The binder covers a largely hydrophobic surface on a bacterial BrnT family toxin, where a helix ending in two phenylalanines runs into a loop bearing a proline and another phenylalanine. Neighbouring strands and the acidic C-terminus border the site.

Target sequence: MDVYFVLNGVTFVWNEEKAWINPSNHDGVTFQQATEAFFDPFLVVVDASRNDEQRDAVIGLDRRWNLLYVVYIERENDIIRIISARKATRKEREYYES

Starting binder: MVTEFMKKLRKYFDKIRAKLRRDGQAYEIDAVKAIFRRVADKFNALLAKSREALKRFGDKVLGALDDYVRGRITIDELLAKLEELLQ

Folding the sequences together gives this model.
Amino acid sequence: MDVYFVLNGVTFVWNEEKAWINPSNHDGVTFQQATEAFFDPFLVVVDASRNDEQRDAVIGLDRRWNLLYVVYIERENDIIRIISARKATRKEREYYES
Amino acid sequence: MVTEFMKKLRKYFDKIRAKLRRDGQAYEIDAVKAIFRRVADKFNALLAKSREALKRFGDKVLGALDDYVRGRITIDELLAKLEELLQ
């Protein structure tokens, strides 16, 4: 089941079951928290494609200054589908800061 | 769209940081970071309110950043222009 969430006039969508599982797999990171990274003026977008599925990831800060790695797909009408979210690795932080 | 504007801000930030370092003004980088966060906050507030105001604000911000990168204005003039747009 898809969940729709609006932050700052931007519509995000995600699978309910993936969102429910994500914190237990990723140190408590929620999809609601992950939406915040899309509003970081210093965000970086990287390729996150897997198995012929074209995906991007945002490396960006949430409101509490945690650096997140958020896999997403952009849909029509500027809707953003969140696929997964986790804290950035040390290498990803170095890239974000470079 | 929000991701497109933020990507442009990051691209300009990288160019501005490089120029500040070349010009011996690296001590201004933190001030640029701070004002960029305030610019993002205003952009995000306008996203929810007015498409026309959003476009005007975004275009003026990007124009000022481009003016600095191209050498048309100084870092002090850039910071002053961005402060004005935040009013």

The binder meets this surface mainly with its first two helices. Every structure and outcome here reflects a computed picture of the interface rather than an experiment. Each mutant is made from the incumbent, the best binder so far, and judged against it.

## Mutant 1: position 48

Ala48 to Lys ranks worse than the starting design. Either side chain on binder helix 2 only grazes target Asn8 and Gly9, so the contacts do not explain the decline.

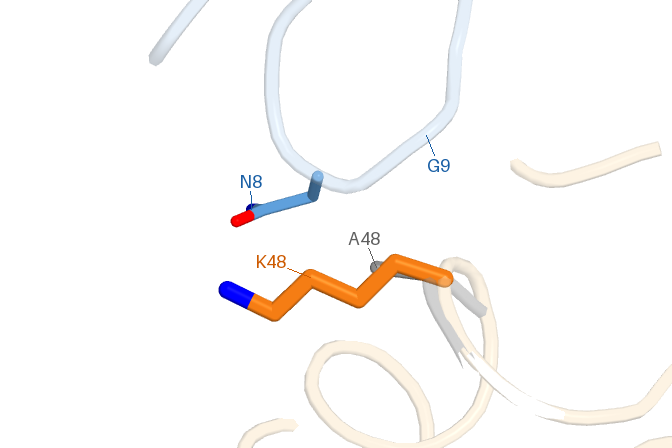
Ala48 to Lys, with the old side chain gray, the new one orange, and target Asn8 and Gly9 blue. These views use one predicted model apiece and draw its polar contacts as dashes; the discussion ignores those that don't recur across predictions.

## Mutant 2: position 47

Leu47 to Lys is a far poorer predicted binder. The leucine on helix 2 rests against target Val10 and Phe39, whereas the mutant has no reliable placement. A charged amine is probably costly against these nonpolar groups.

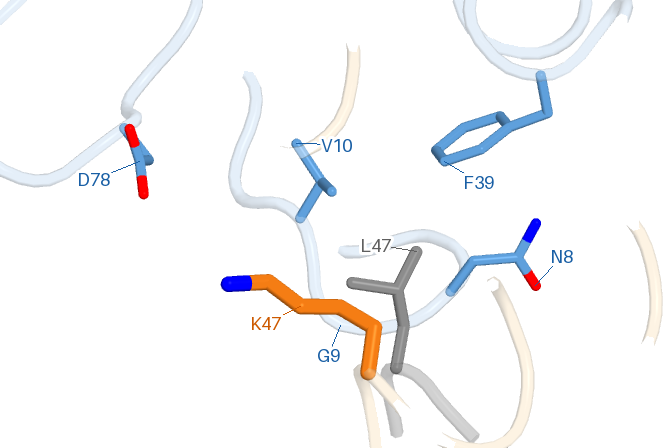
Leu47 to Lys near target Val10, Phe39 and Asp78.

## Mutant 3: positions 10 and 36

Arg10 to Met with Phe36 to Leu underperforms severely in silico, leaving the binding mode uncertain. In the incumbent, Arg10 hydrogen-bonds to the backbone of target Phe42 and Tyr96, and both binder residues lie against Phe42. Methionine cannot donate those bonds and leucine offers less surface than a ring, so either mutation could be responsible.

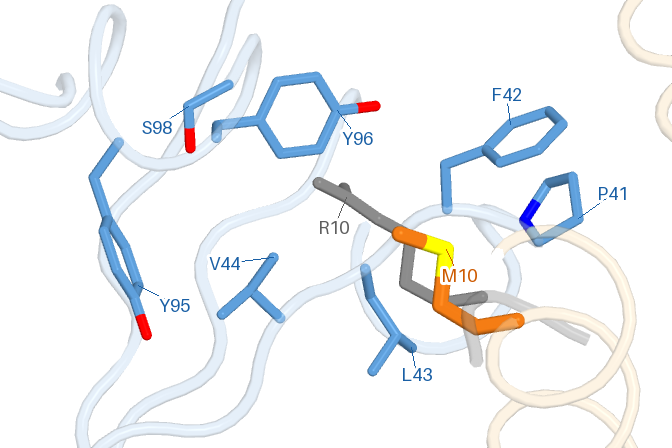
Arg10 to Met among target Phe42, Val44 and Tyr96.

## Mutant 4: positions 44 and 47

With Asn44 to Pro and Leu47 to His, the modelled interface deteriorates sharply. Both original residues touch target Phe39, and no dependable complex emerges once they are replaced. Proline lacks the backbone NH that helices rely on and may distort helix 2, although this pairing cannot isolate its effect.

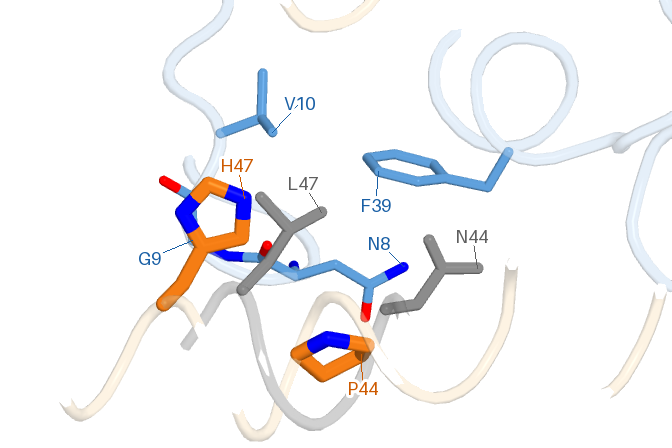
Asn44 to Pro and Leu47 to His beside target Asn8, Val10 and Phe39.

## Mutant 5: position 44

Asn44 to Asp is predicted to impair binding greatly. The neutral amide sits against target Phe39, while the mutant cannot be positioned with confidence. The two side chains are almost the same shape, which points to the cost of burying a negative charge beside an aromatic ring.

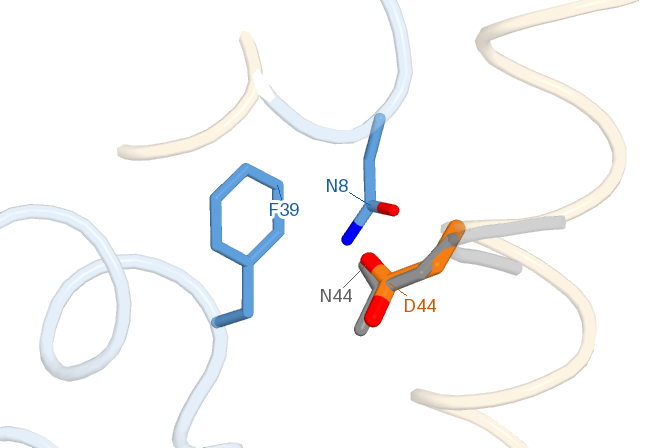
Asn44 to Asp with target Asn8 and Phe39.

## Mutant 6: positions 13 and 48

Phe13 to Pro with Ala48 to Leu ranks far worse and gives no trustworthy arrangement. Proline removes a ring that meets target Phe42 and may kink binder helix 1. The larger leucine near target Asn8 and Gly9 could also contribute. The starting design remains the incumbent.

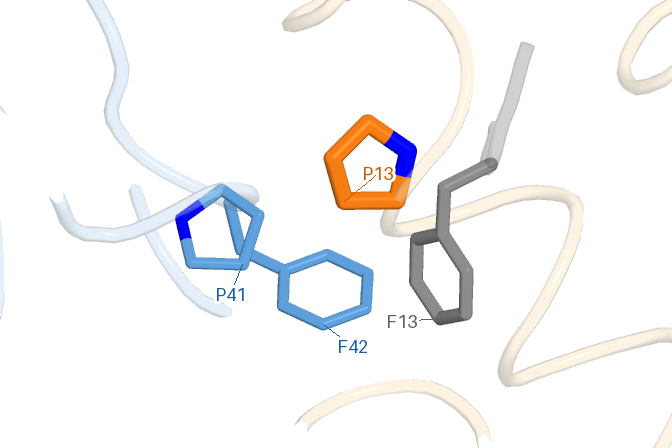
Phe13 to Pro next to target Pro41 and Phe42.

## Mutant 7: positions 37 and 47

Arg37 to Trp with Leu47 to His outperforms the incumbent in silico, and both mutations carry forward. Arginine touches target Phe42 and Trp65; the broad indole keeps these partners and adds Asp40, Pro41 and Leu61, plausibly covering this mostly nonpolar patch better.

Binder His47 gives up target Phe39, keeps Val10, meets Gly9 and hydrogen-bonds to the Asn8 backbone. Elsewhere, binder Thr3 loses its packing with target Phe38 and its hydrogen bond to Glu74. Neither mutation earns sole credit, but the tolerance of histidine here casts more suspicion on the proline in mutant 4.

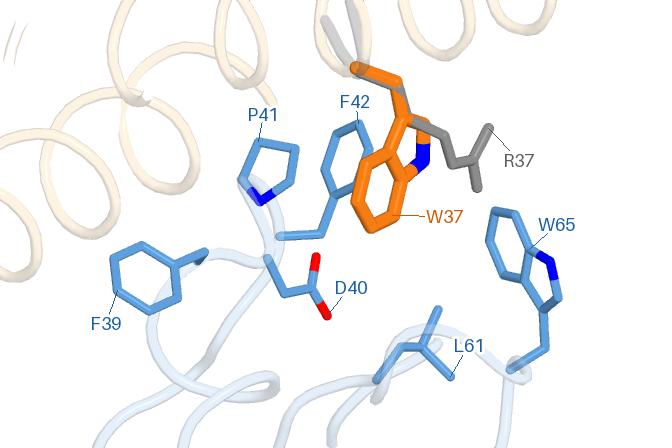
Arg37 to Trp among target Asp40, Pro41, Phe42, Leu61 and Trp65.

## Mutant 8: positions 1 and 40

Met1 to Arg with Ala40 to Leu makes a much poorer predicted binder, whose position on the target is unresolved. In the incumbent, Met1 only brushes target Glu74 and Asp78, while Ala40 sits directly against target Pro41. Leucine may overfill that space, though the arginine cannot be excluded as a cause.

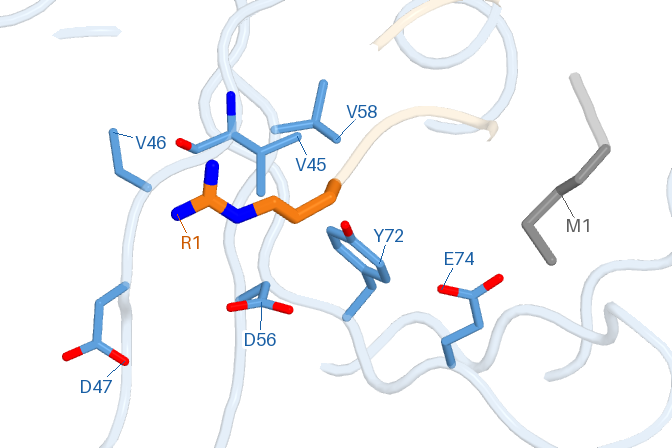
Met1 to Arg, overlaid on the incumbent's pose, near target Val45, Tyr72 and Glu74.

## Mutant 9: positions 1 and 37

The modelled interface deteriorates badly with Met1 to Tyr and Trp37 to Leu, and no convincing complex remains. Since Met1 is peripheral, the likelier cause is that leucine cannot span the target from Pro41 to Trp65 as the indole does. The tyrosine's share is unknown.

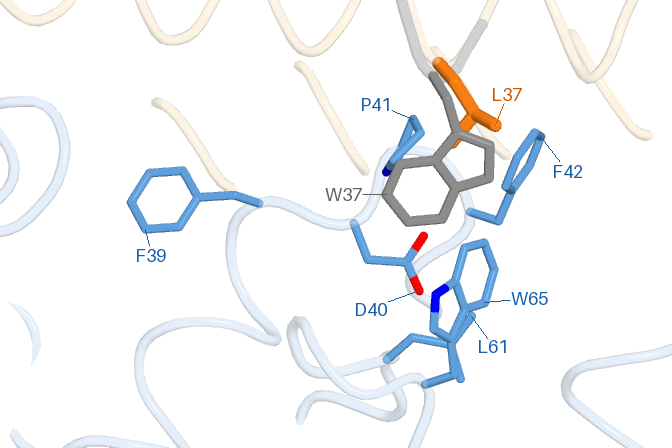
Trp37 to Leu facing target Pro41, Phe42, Leu61 and Trp65.

## Mutant 10: position 13

Phe13 to Ile ranks far worse. The original ring leans on target Phe42, and with isoleucine the binder has no well-defined placement. Hydrophobicity alone seems insufficient: a shorter, beta-branched side chain may both reach the target poorly and suit the helix less well.

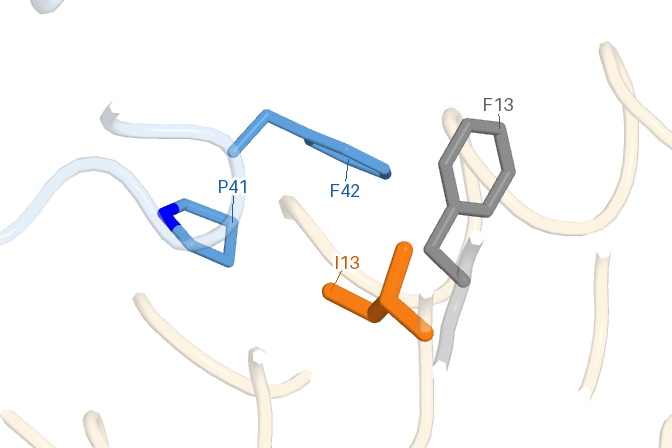
Phe13 to Ile beside target Pro41 and Phe42.

## Mutant 11: position 3

Thr3 to Leu is predicted to improve binding and becomes the incumbent. Threonine, near the start of helix 1, only skims target Phe38, Tyr72 and Ile80. Leucine settles against target Phe38, Leu43 and Tyr72, apparently filling a hydrophobic recess that the short polar side chain leaves open.

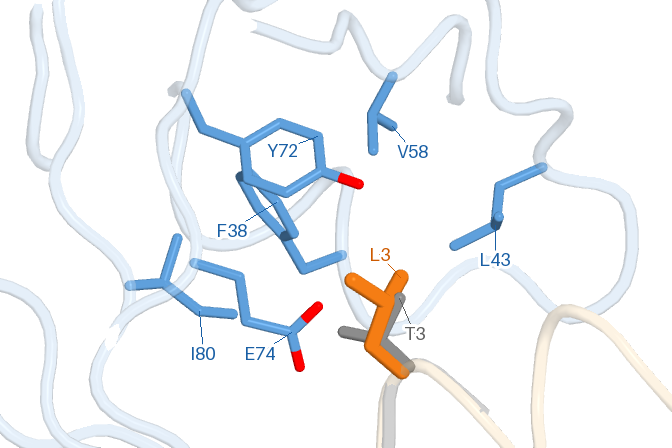
Thr3 to Leu among target Phe38, Leu43, Tyr72 and Ile80.

## Mutant 12: positions 5 and 41

Phe5 to Tyr with Asp41 to Gln ranks better, and both are kept. Binder position 5 makes no lasting target contact before or after, and glutamine gives up the aspartate's salt bridge to target Arg63. The contacts do not account for the gain, but they suggest that this salt bridge is dispensable.

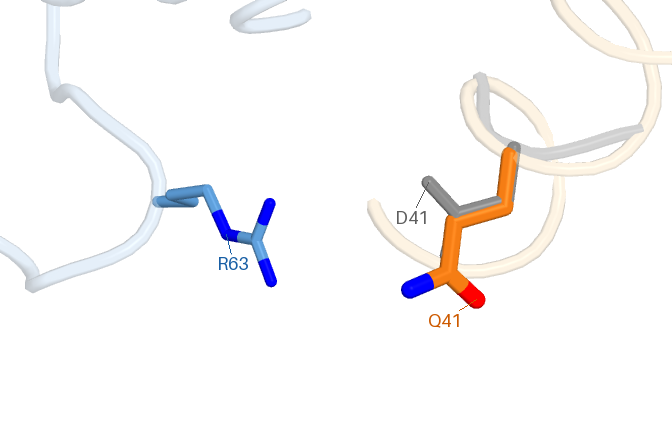
Asp41 to Gln with target Arg63.

## Mutant 13: position 17

Arg17 to Glu underperforms in silico. Arginine hydrogen-bonds to the backbone of target Glu97 and Ser98, whereas glutamate finds no stable partner. Its carboxylate cannot donate hydrogen bonds and is probably repelled by the target's acidic C-terminus.

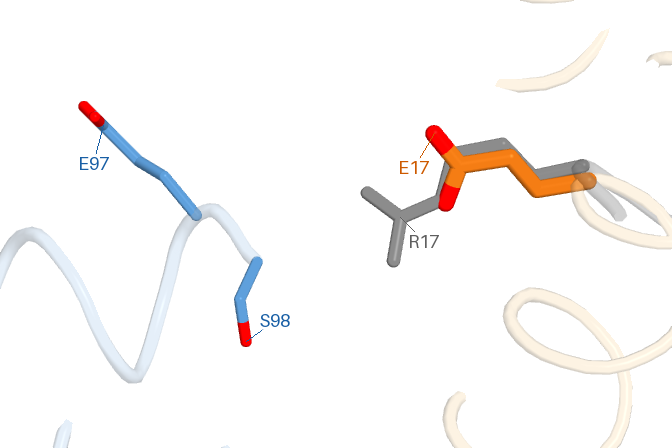
Arg17 to Glu near target Glu97 and Ser98.

## Mutant 14: positions 36 and 40

Phe36 to Met with Ala40 to Val is a far poorer predicted binder. The two positions still touch target Phe42 and Pro41, respectively, but binder Met6 and Leu9 both lose their hold on Pro41. The bulkier valine may wedge that proline away from helix 1, or losing the ring may loosen the surrounding packing.

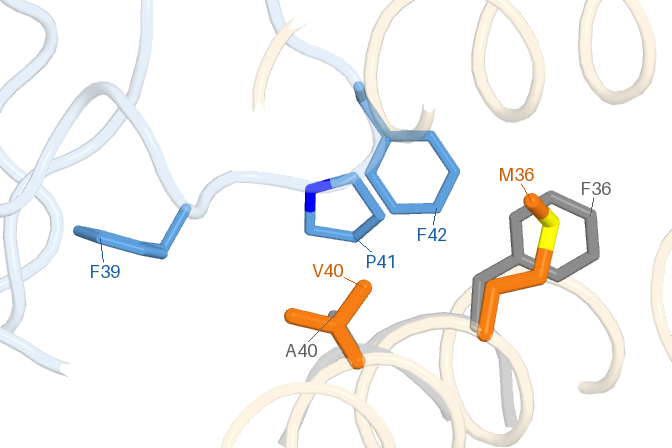
Phe36 to Met and Ala40 to Val with target Phe39, Pro41 and Phe42.

## Mutant 15: position 54

With Leu54 to Ala the modelled interface improves, giving a new incumbent. Neither side chain on helix 3 consistently touches the target. However, binder Arg51 gains a salt bridge to target Asp78, and binder Met6 gains contact with target Asp40. The effect is presumably indirect, perhaps a small repositioning of the helices.

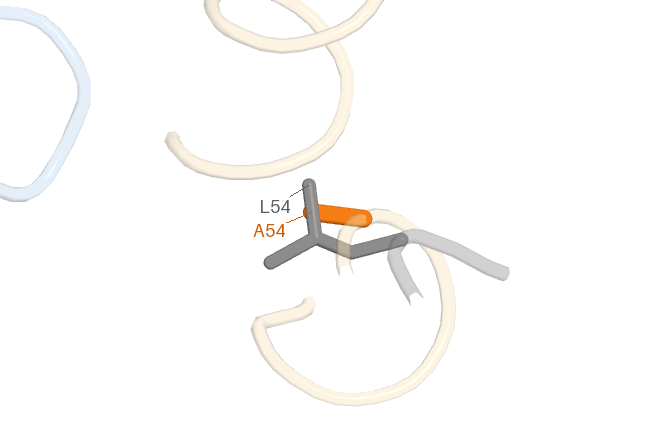
Leu54 to Ala, with no target residue close enough to draw.

## Mutant 16: positions 1 and 13

Met1 to Arg with Phe13 to Leu ranks worse, so the incumbent stays. Where methionine scarcely reaches target Asp78, arginine forms salt bridges with both Glu74 and Asp78. Leucine still meets target Phe42, but binder Arg17 loses its hydrogen bond to the backbone of target Glu97. Losing the aromatic ring may outweigh the new charge pairs, although the two effects are not separated.

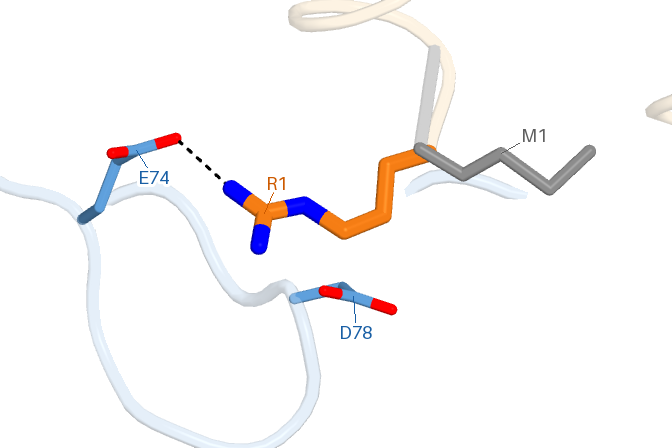
Met1 to Arg beside target Glu74 and Asp78.

## What this target wants from a binder

The best design ranks far better than the start and has a confidently predicted interface. It carries Thr3 to Leu, Phe5 to Tyr, Arg37 to Trp, Asp41 to Gln, Leu47 to His and Leu54 to Ala.

Final binder: MVLEYMKKLRKYFDKIRAKLRRDGQAYEIDAVKAIFWRVAQKFNALHAKSREAAKRFGDKVLGALDDYVRGRITIDELLAKLEELLQ

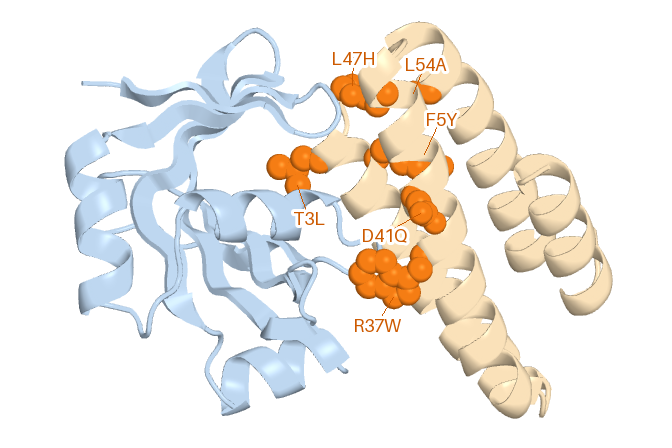
The final complex, with the target pale blue, the binder pale orange and side chains that differ from the start as orange spheres.

The predictions favor a hydrophobic cradle around target Pro41 and Phe42, formed by binder Met6, Leu9, Phe13, Phe36, Trp37 and Ala40. An aromatic ring at position 13 has direct support, while the case for rings at 36 and 37 and a small residue at 40 rests on paired mutations. Leucine at binder position 3 extends the nonpolar contact to target Phe38, Leu43 and Tyr72.

Around this core, the favored binder offers hydrogen bonds to the target backbone through Arg10, Arg17 and His47, keeps a neutral amide at 44 against target Phe39, and has alanine at 54, away from the interface. The predictions argue against aspartate at 44, lysine at 47 or 48 and glutamate at 17, and, less directly, against bulk at 40 or proline within either contacting helix.